Mutating a nanobody against a BTB domain-containing protein

The target is a BTB domain-containing protein from Euteleostomi, possibly a single domain of it: PASHASREIVELNVGGQVYVTRRCTVVSVRDSLLWRMFSQQQPSELPRDSKGRFFLDRDGFLFRYILDYLRDLQLVLPEHFPERSRLQREAEYFQLPDLARPVKLDQGLHSEHVRLM

The starting nanobody, numbered sequentially like the target, is: QVQLVESGGGLVQAGDSLRLSCAASGRLLFLYTIAWFRQAPGKEREFVAAIRWFNGKTYYADSVRGRFTISKDNAKNTVNLRMNSLKSEDTAIYYCAAGNILLSRNYYDPDSYNYWGQGTQVTVSS

Modelled complex:
């Protein structure tokens, strides 16, 4: 059934950082890079590391924020976050246009009140 | 598992234009950067231009910037190189190459590309 497949666990190796999450999180934004990668019926041609994890040669620490966004479609950043332009480049790489907008990145630096704008 | 076939080469006069085409086939083409490299006799293969299939981002060698345009056609699975204002220095065999974006970030390095076409000759006479 579709709900069982969407609960499948996916292991990602992003530049050496390992992330374990559900398939439904990874495919939550239609037409994103990750959506295209993991909506295929047979992802056997996707690169894997030596332990069989799906490999992406990207900044693994910044991917934490990409994945958090995919979970809730909202962004919350630490108050001190000097990596905005780099996170924007990662959001563009993954084809997450709402996340890549400068207004959204600025809003993510503040409390939950900023999310309500 | 990507196959590439170049076409469009030929003999032209300096100042002319020429359009090269690279027909790509295979699965998951959206994961690839498609690039043109060229090699003149006795010289090393050099980067010319590249396009990242997924988002259309383009890259150019300084020697061709402003003269060459790389583009893609998703319907035909082709990548094209329009070469304007050709010079004798552009004479070379032009190769199409494909590299998986998940594994490689150095678009200018031939070692980042796993699949190569047979090449097409471009000769620019003065």
């Amino acid at each position: 059934p579709a709900s069982h497949a969407s609960r499948e666990i996916v292991e990602l190796n992003v530049g050496g950082q390992v992330y374990v999450t559900r398939r439904c999180t990874v495919v939550s934004v239609r037409d994103s890079l990750l959506w295209r990668m993991f909506s295929q019926q047979q992802p056997s041609e996707l690169p894997r590391d030596s332990k069989g994890r799906f490999f992406l040669d990207r900044d693994g620490f910044l991917f934490r924020y990409i994945l958090d966004y995919l979970r809730d479609l909202q962004l919350v950043l630490p108050e001190h976050f000097p990596e905005r332009s780099r996170l924007q480049r990662e959001a563009e790489y993954f084809q997450l246009p709402d996340l890549a907008r400068p207004v959204k990145l600025d809003q993510g630096l503040h409390s939950e009140h900023v999310r309500l704008m | 598992q990507v196959q590439l076939v170049e076409s469009g080469g030929g003999l032209v006069q300096a100042g002319d234009s020429l359009r090269l085409s690279c027909a790509a086939s295979g699965r998951l083409l959206f994961l690839y950067t498609i690039a043109w490299f060229r090699q003149a006799p006795g010289k090393e293969r050099e980067f010319v231009a590249a396009i990242r299939w997924f988002n259309g981002k383009t890259y150019y060698a300084d020697s061709v910037r402003g003269r060459f345009t790389i583009s893609k056609d998703n319907a035909k699975n082709t990548v094209n190189l329009r070469m304007n204002s050709l010079k004798s220095e552009d004479t070379a065999i032009y190769y199409c190459a494909a590299g998986n974006i998940l594994l490689s970030r150095n678009y200018y390095d031939p070692d980042s590309y796993n699949y190569w076409g047979q090449g097409t000759q471009v000769t620019v006479s003065s």

All structures and binding effects here are model predictions, and experiments might show something different.

Round 1 makes I101L in the binder's CDR3, where isoleucine rests against the target's Y93. The binder is now predicted to bind much less readily than the starting design, which remains the reference. No reliable pose emerges. Leucine is as large and greasy as isoleucine but branches farther from the backbone, so shape probably matters here.

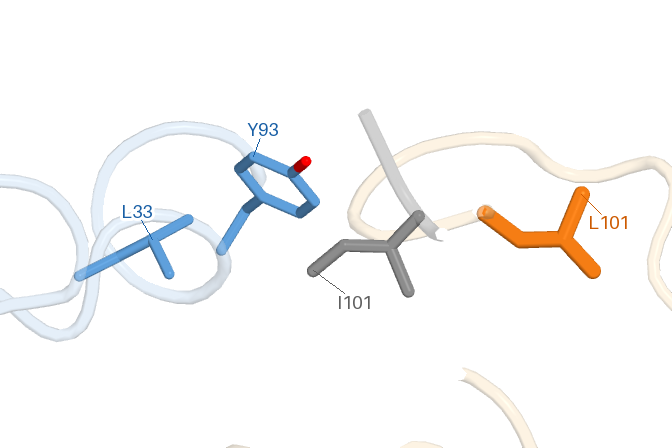
I101L laid onto the earlier pose near L33 and Y93, with the old side chain gray, the new one orange and target residues blue. These views use one predicted model apiece and draw its polar contacts as dashes; the text goes by what most predictions agree on, which may be fewer bonds.

Round 2 tests R27E + F54W. In CDR1, R27 forms a salt bridge with the target's E45, while F54 in CDR2 lies against the target's S32, L33, R36 and Q95. Modeling suggests that the pair greatly loosens binding, and it is dropped. The binder cannot be placed with confidence. Glutamate may repel E45 and tryptophan may be too bulky, but the effects cannot be separated.

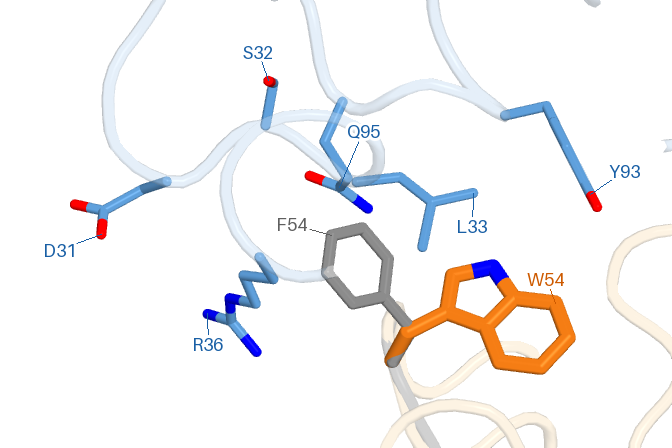
F54W laid onto the earlier pose, near the target's S32, L33, R36, Y93 and Q95.

Round 3 combines R27G with L103Y, replacing the same arginine and a CDR3 leucine that touches the target's P47 and F55. The takeaway is that predicted binding deteriorates sharply, so the reference stands. The pose is uncertain. Glycine offers E45 no side chain and tyrosine needs more room than leucine, so either could be responsible.

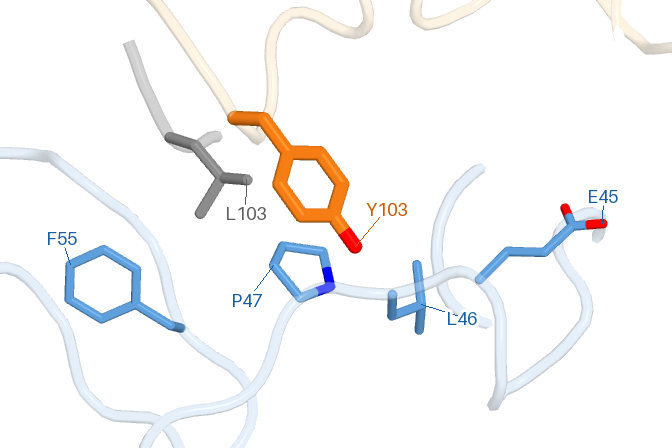
L103Y beside the target's E45, L46, P47 and F55.

Round 4 makes R27N alone, again at the arginine paired with the target's E45. Computed affinity increases, and this variant becomes the reference. N27 still lies against E45 and now hydrogen-bonds to it. The salt bridge is evidently dispensable, perhaps because a short amide can engage the carboxylate without immobilizing a long, flexible side chain.

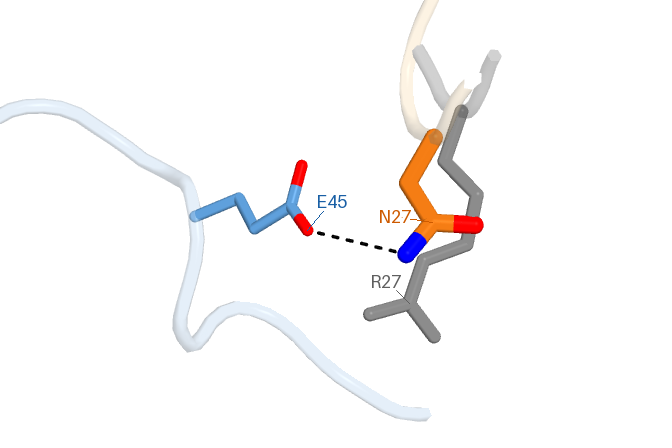
R27N beside the target's E45.

Round 5 introduces L28D next door, where the reference's leucine leans on the target's E45. This mutation is predicted to weaken the interaction severely and is discarded. There is no dependable pose to inspect, but putting one carboxylate beside another is a plausible cause.

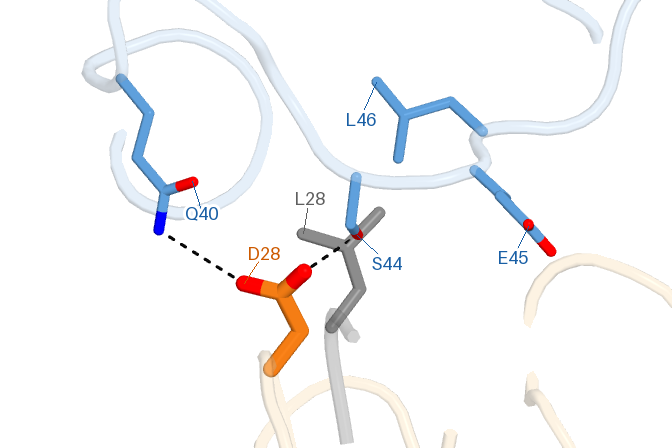
L28D near the target's Q40, S44, E45 and L46.

Round 6 tries N27R + L28R, changing two binder residues that touch the target's E45. With both arginines in place, modeled binding is far weaker than for the reference, which is kept. The model finds no convincing arrangement. The pair undoes round 4 and adds a second long, charged side chain, so simply surrounding E45 with positive charge does not appear to help.

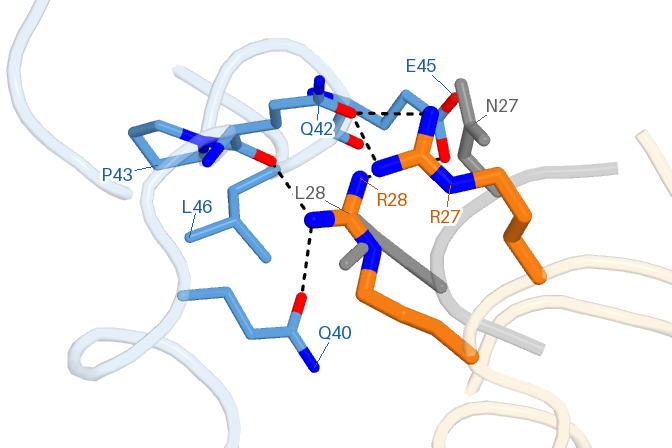
N27R + L28R near the target's Q40, Q42, P43, E45 and L46.

Round 7 makes L102N in CDR3. The leucine contacts the target's M37, P47 and L56, and its backbone hydrogen-bonds to that of D57. The binder is now expected to bind more readily, and it becomes the reference. N102 lies along the target's F55, L56 and D57, hydrogen-bonding to the backbones of F55 and D57. The target forms a strand here, and an amide suits a strand's exposed backbone groups, which may explain the gain.

Other contacts shift too. The binder's I101 leaves the target's Y93, and its L103 leaves P47. Its F54 gains contact with Y93 and a backbone hydrogen bond to Q95.

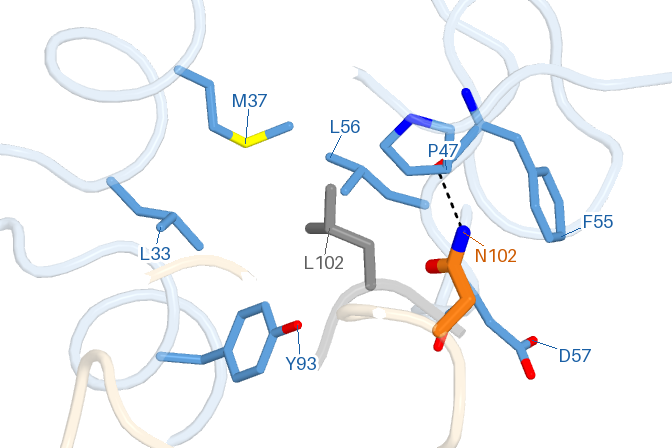
L102N among the target's M37, P47, F55, L56 and D57.

Round 8 pairs F30D with F54L. In CDR1, F30 covers the target's helical L33, R36 and M37, while F54 now touches L33, Y93 and Q95. The calculation suggests much looser binding, so neither mutation is kept. No trustworthy pose results. Aspartate could in principle pair with R36, but removing both aromatic rings probably strips too much cover from a largely hydrophobic surface.

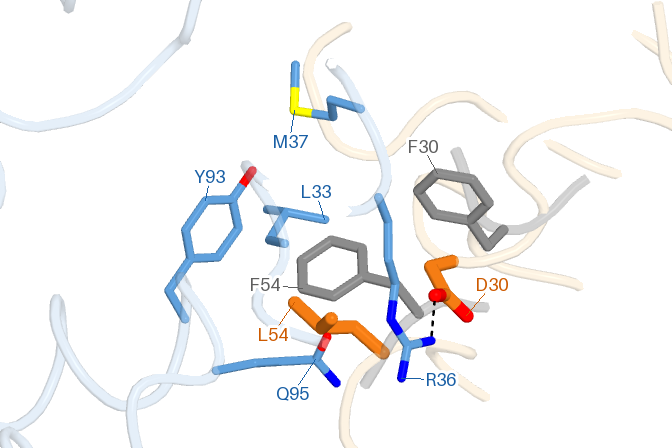
F30D + F54L near the target's L33, R36, M37, Y93 and Q95.

Round 9 tests F30S + R52I. Besides that same F30, it replaces a CDR2 arginine that rests on the target's Y93 and sits close to the like-charged R58. Here predicted binding deteriorates badly, and the reference is unchanged. The binder's position is unresolved. Any relief of charge repulsion may be outweighed by losing the F30 ring or the arginine's contact with Y93.

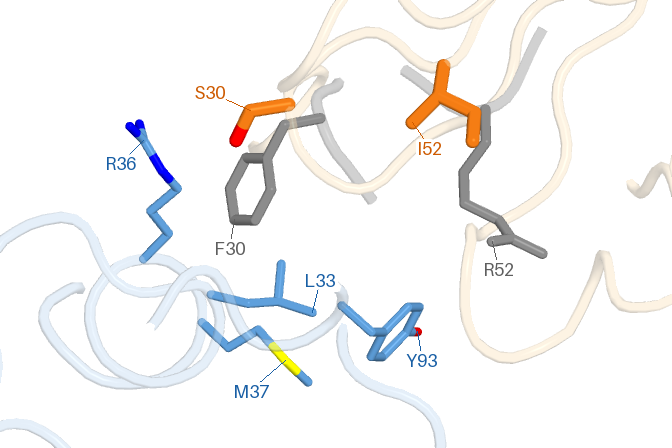
F30S + R52I near the target's L33, R36, M37 and Y93.

Round 10 makes L28M + N55D. In the current reference, L28 touches the target's Q40 and E45, and the binder's N55 in CDR2 only grazes Y93 and Q95. Computed affinity rises, and both mutations carry forward in the new reference. M28 keeps the leucine's partners and also reaches the target's M37, while D55 merely brushes Q95. The binder's Q1 gains a backbone hydrogen bond to E45, and its L31 picks up E45 and L46. CDR1 may be seating more snugly, but neither mutation can be credited alone.

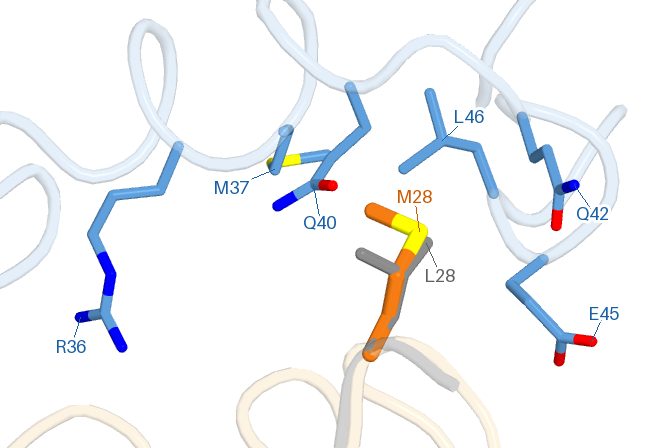
L28M near the target's M37, Q40, E45 and L46.

Round 11 makes F54D, replacing the ring that sits against the target's L33, Y93 and Q95. This is predicted to weaken the interaction greatly, and the phenylalanine stays. Although no credible pose is available, the single mutation shows that position 54 matters in its own right. A small, charged group is probably a poor substitute for a ring between leucine and tyrosine.

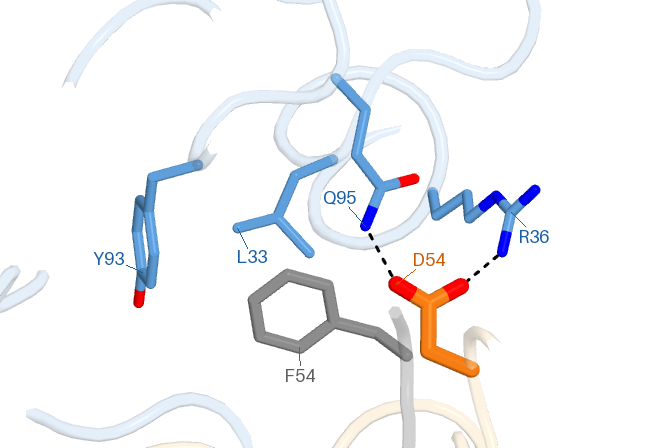
F54D near the target's L33, R36, Y93 and Q95.

Round 12 combines M28L with F54L, changing the methionine on the target's M37, Q40 and E45 along with that same ring. With these in place, modeled binding is much weaker, and the reference holds. L28 touches the target's Q40 and L46, while L54 retains only L33, losing Y93 and the hydrogen bond to Q95. The binder's R52 also moves away from Y93 and R58, and its L31 loses E45. Leucine at 28 served in earlier references, so F54L is the likelier cause, though it is not tested alone.

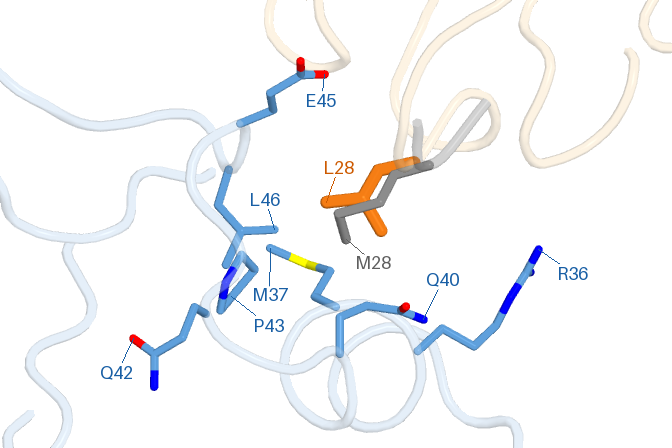
M28L near the target's M37, Q40, E45 and L46.

Round 13 introduces I101N, at an isoleucine that by now lies against the target's L33 and P47. The binder is predicted to bind far less readily, and the mutation is set aside. It yields no clear pose. An amide likely suits these nonpolar neighbors poorly, and together with round 1 this suggests that both hydrophobicity and shape count here.

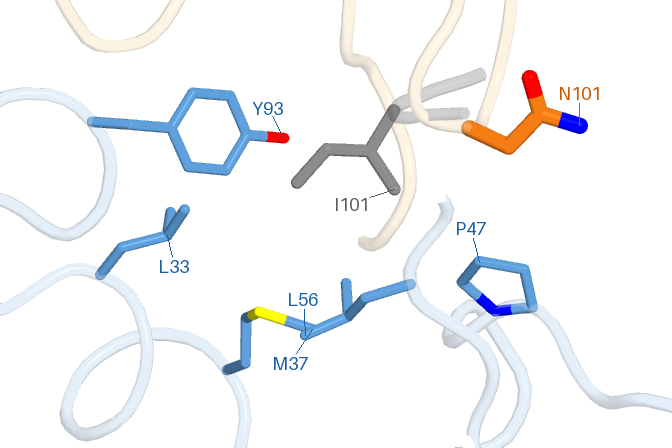
I101N laid onto the earlier pose, near the target's L33, M37, P47, L56 and Y93.

Round 14 makes M28A, shortening the side chain that spans the target's M37, Q40 and E45. The modeled complex suggests essentially unchanged binding, so the reference keeps M28. Alanine touches only E45, and the binder's Q1 loses its hydrogen bond, but its N100 gains contact with the target's P47 and its I101 with M37. These gains may compensate, and methionine's extra reach seems less important than round 10 might imply.

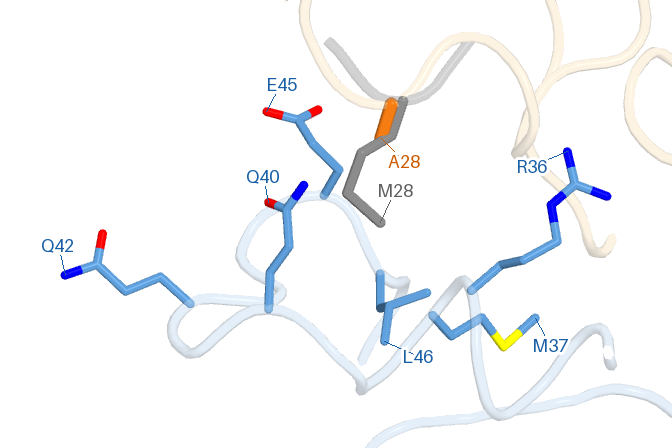
M28A near the target's M37, Q40, E45 and L46.

Round 15 makes L31I in CDR1, where the binder's leucine nestles against the target's M37, E45 and L46. Predicted binding deteriorates steeply, so L31 stays. No pose is reliable enough to show why. Isoleucine's branch near the backbone may disturb the loop or the fit, the reverse of the swap in round 1.

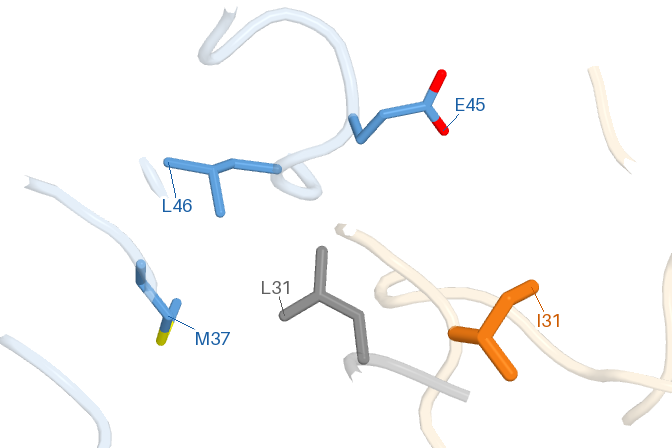
L31I laid onto the earlier pose, near the target's M37, E45 and L46.

The best design overall comes from round 10 and carries R27N + L28M + N55D + L102N. It has a confidently modeled interface and is predicted to bind far better than the start. Its sequence is: QVQLVESGGGLVQAGDSLRLSCAASGNMLFLYTIAWFRQAPGKEREFVAAIRWFDGKTYYADSVRGRFTISKDNAKNTVNLRMNSLKSEDTAIYYCAAGNINLSRNYYDPDSYNYWGQGTQVTVSS

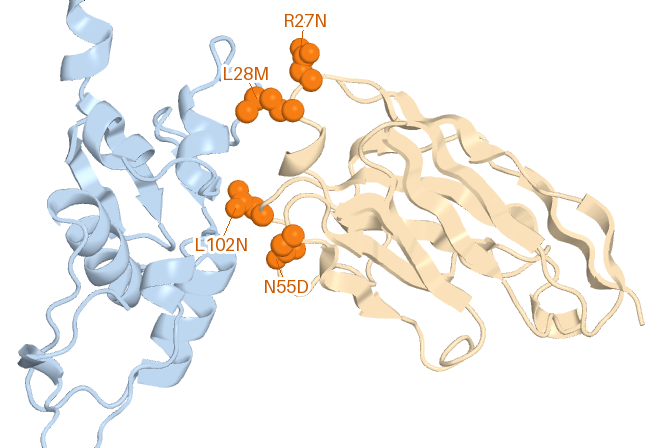
The final complex, with the target pale blue, the binder pale orange and side chains that differ from the start as orange spheres.

Against this target, the predictions favor closely fitted hydrophobic side chains over the surface formed by L33, M37, L46, P47 and Y93. On the binder, that means phenylalanine at 54, leucine at 31 and isoleucine at 101. Phenylalanine at 30 probably belongs with them, although it is only changed in pairs.

Around that core, the predictions favor neutral polar groups. Asparagine at binder position 102 meets the target's backbone at F55 and D57, and the binder's S104 also hydrogen-bonds to D57. Asparagine at 27 sits against the target's E45, which takes hydrogen bonds from the binder's Y32 and Q1 in the final model. Position 28 accepts uncharged side chains of different sizes, and the contribution of the binder's D55 remains unclear.

The predictions argue against charge at binder position 28, aspartate at 54, asparagine at 101 and the loss of either aromatic ring. Even exchanging leucine and isoleucine at 31 or 101 carries a large predicted cost.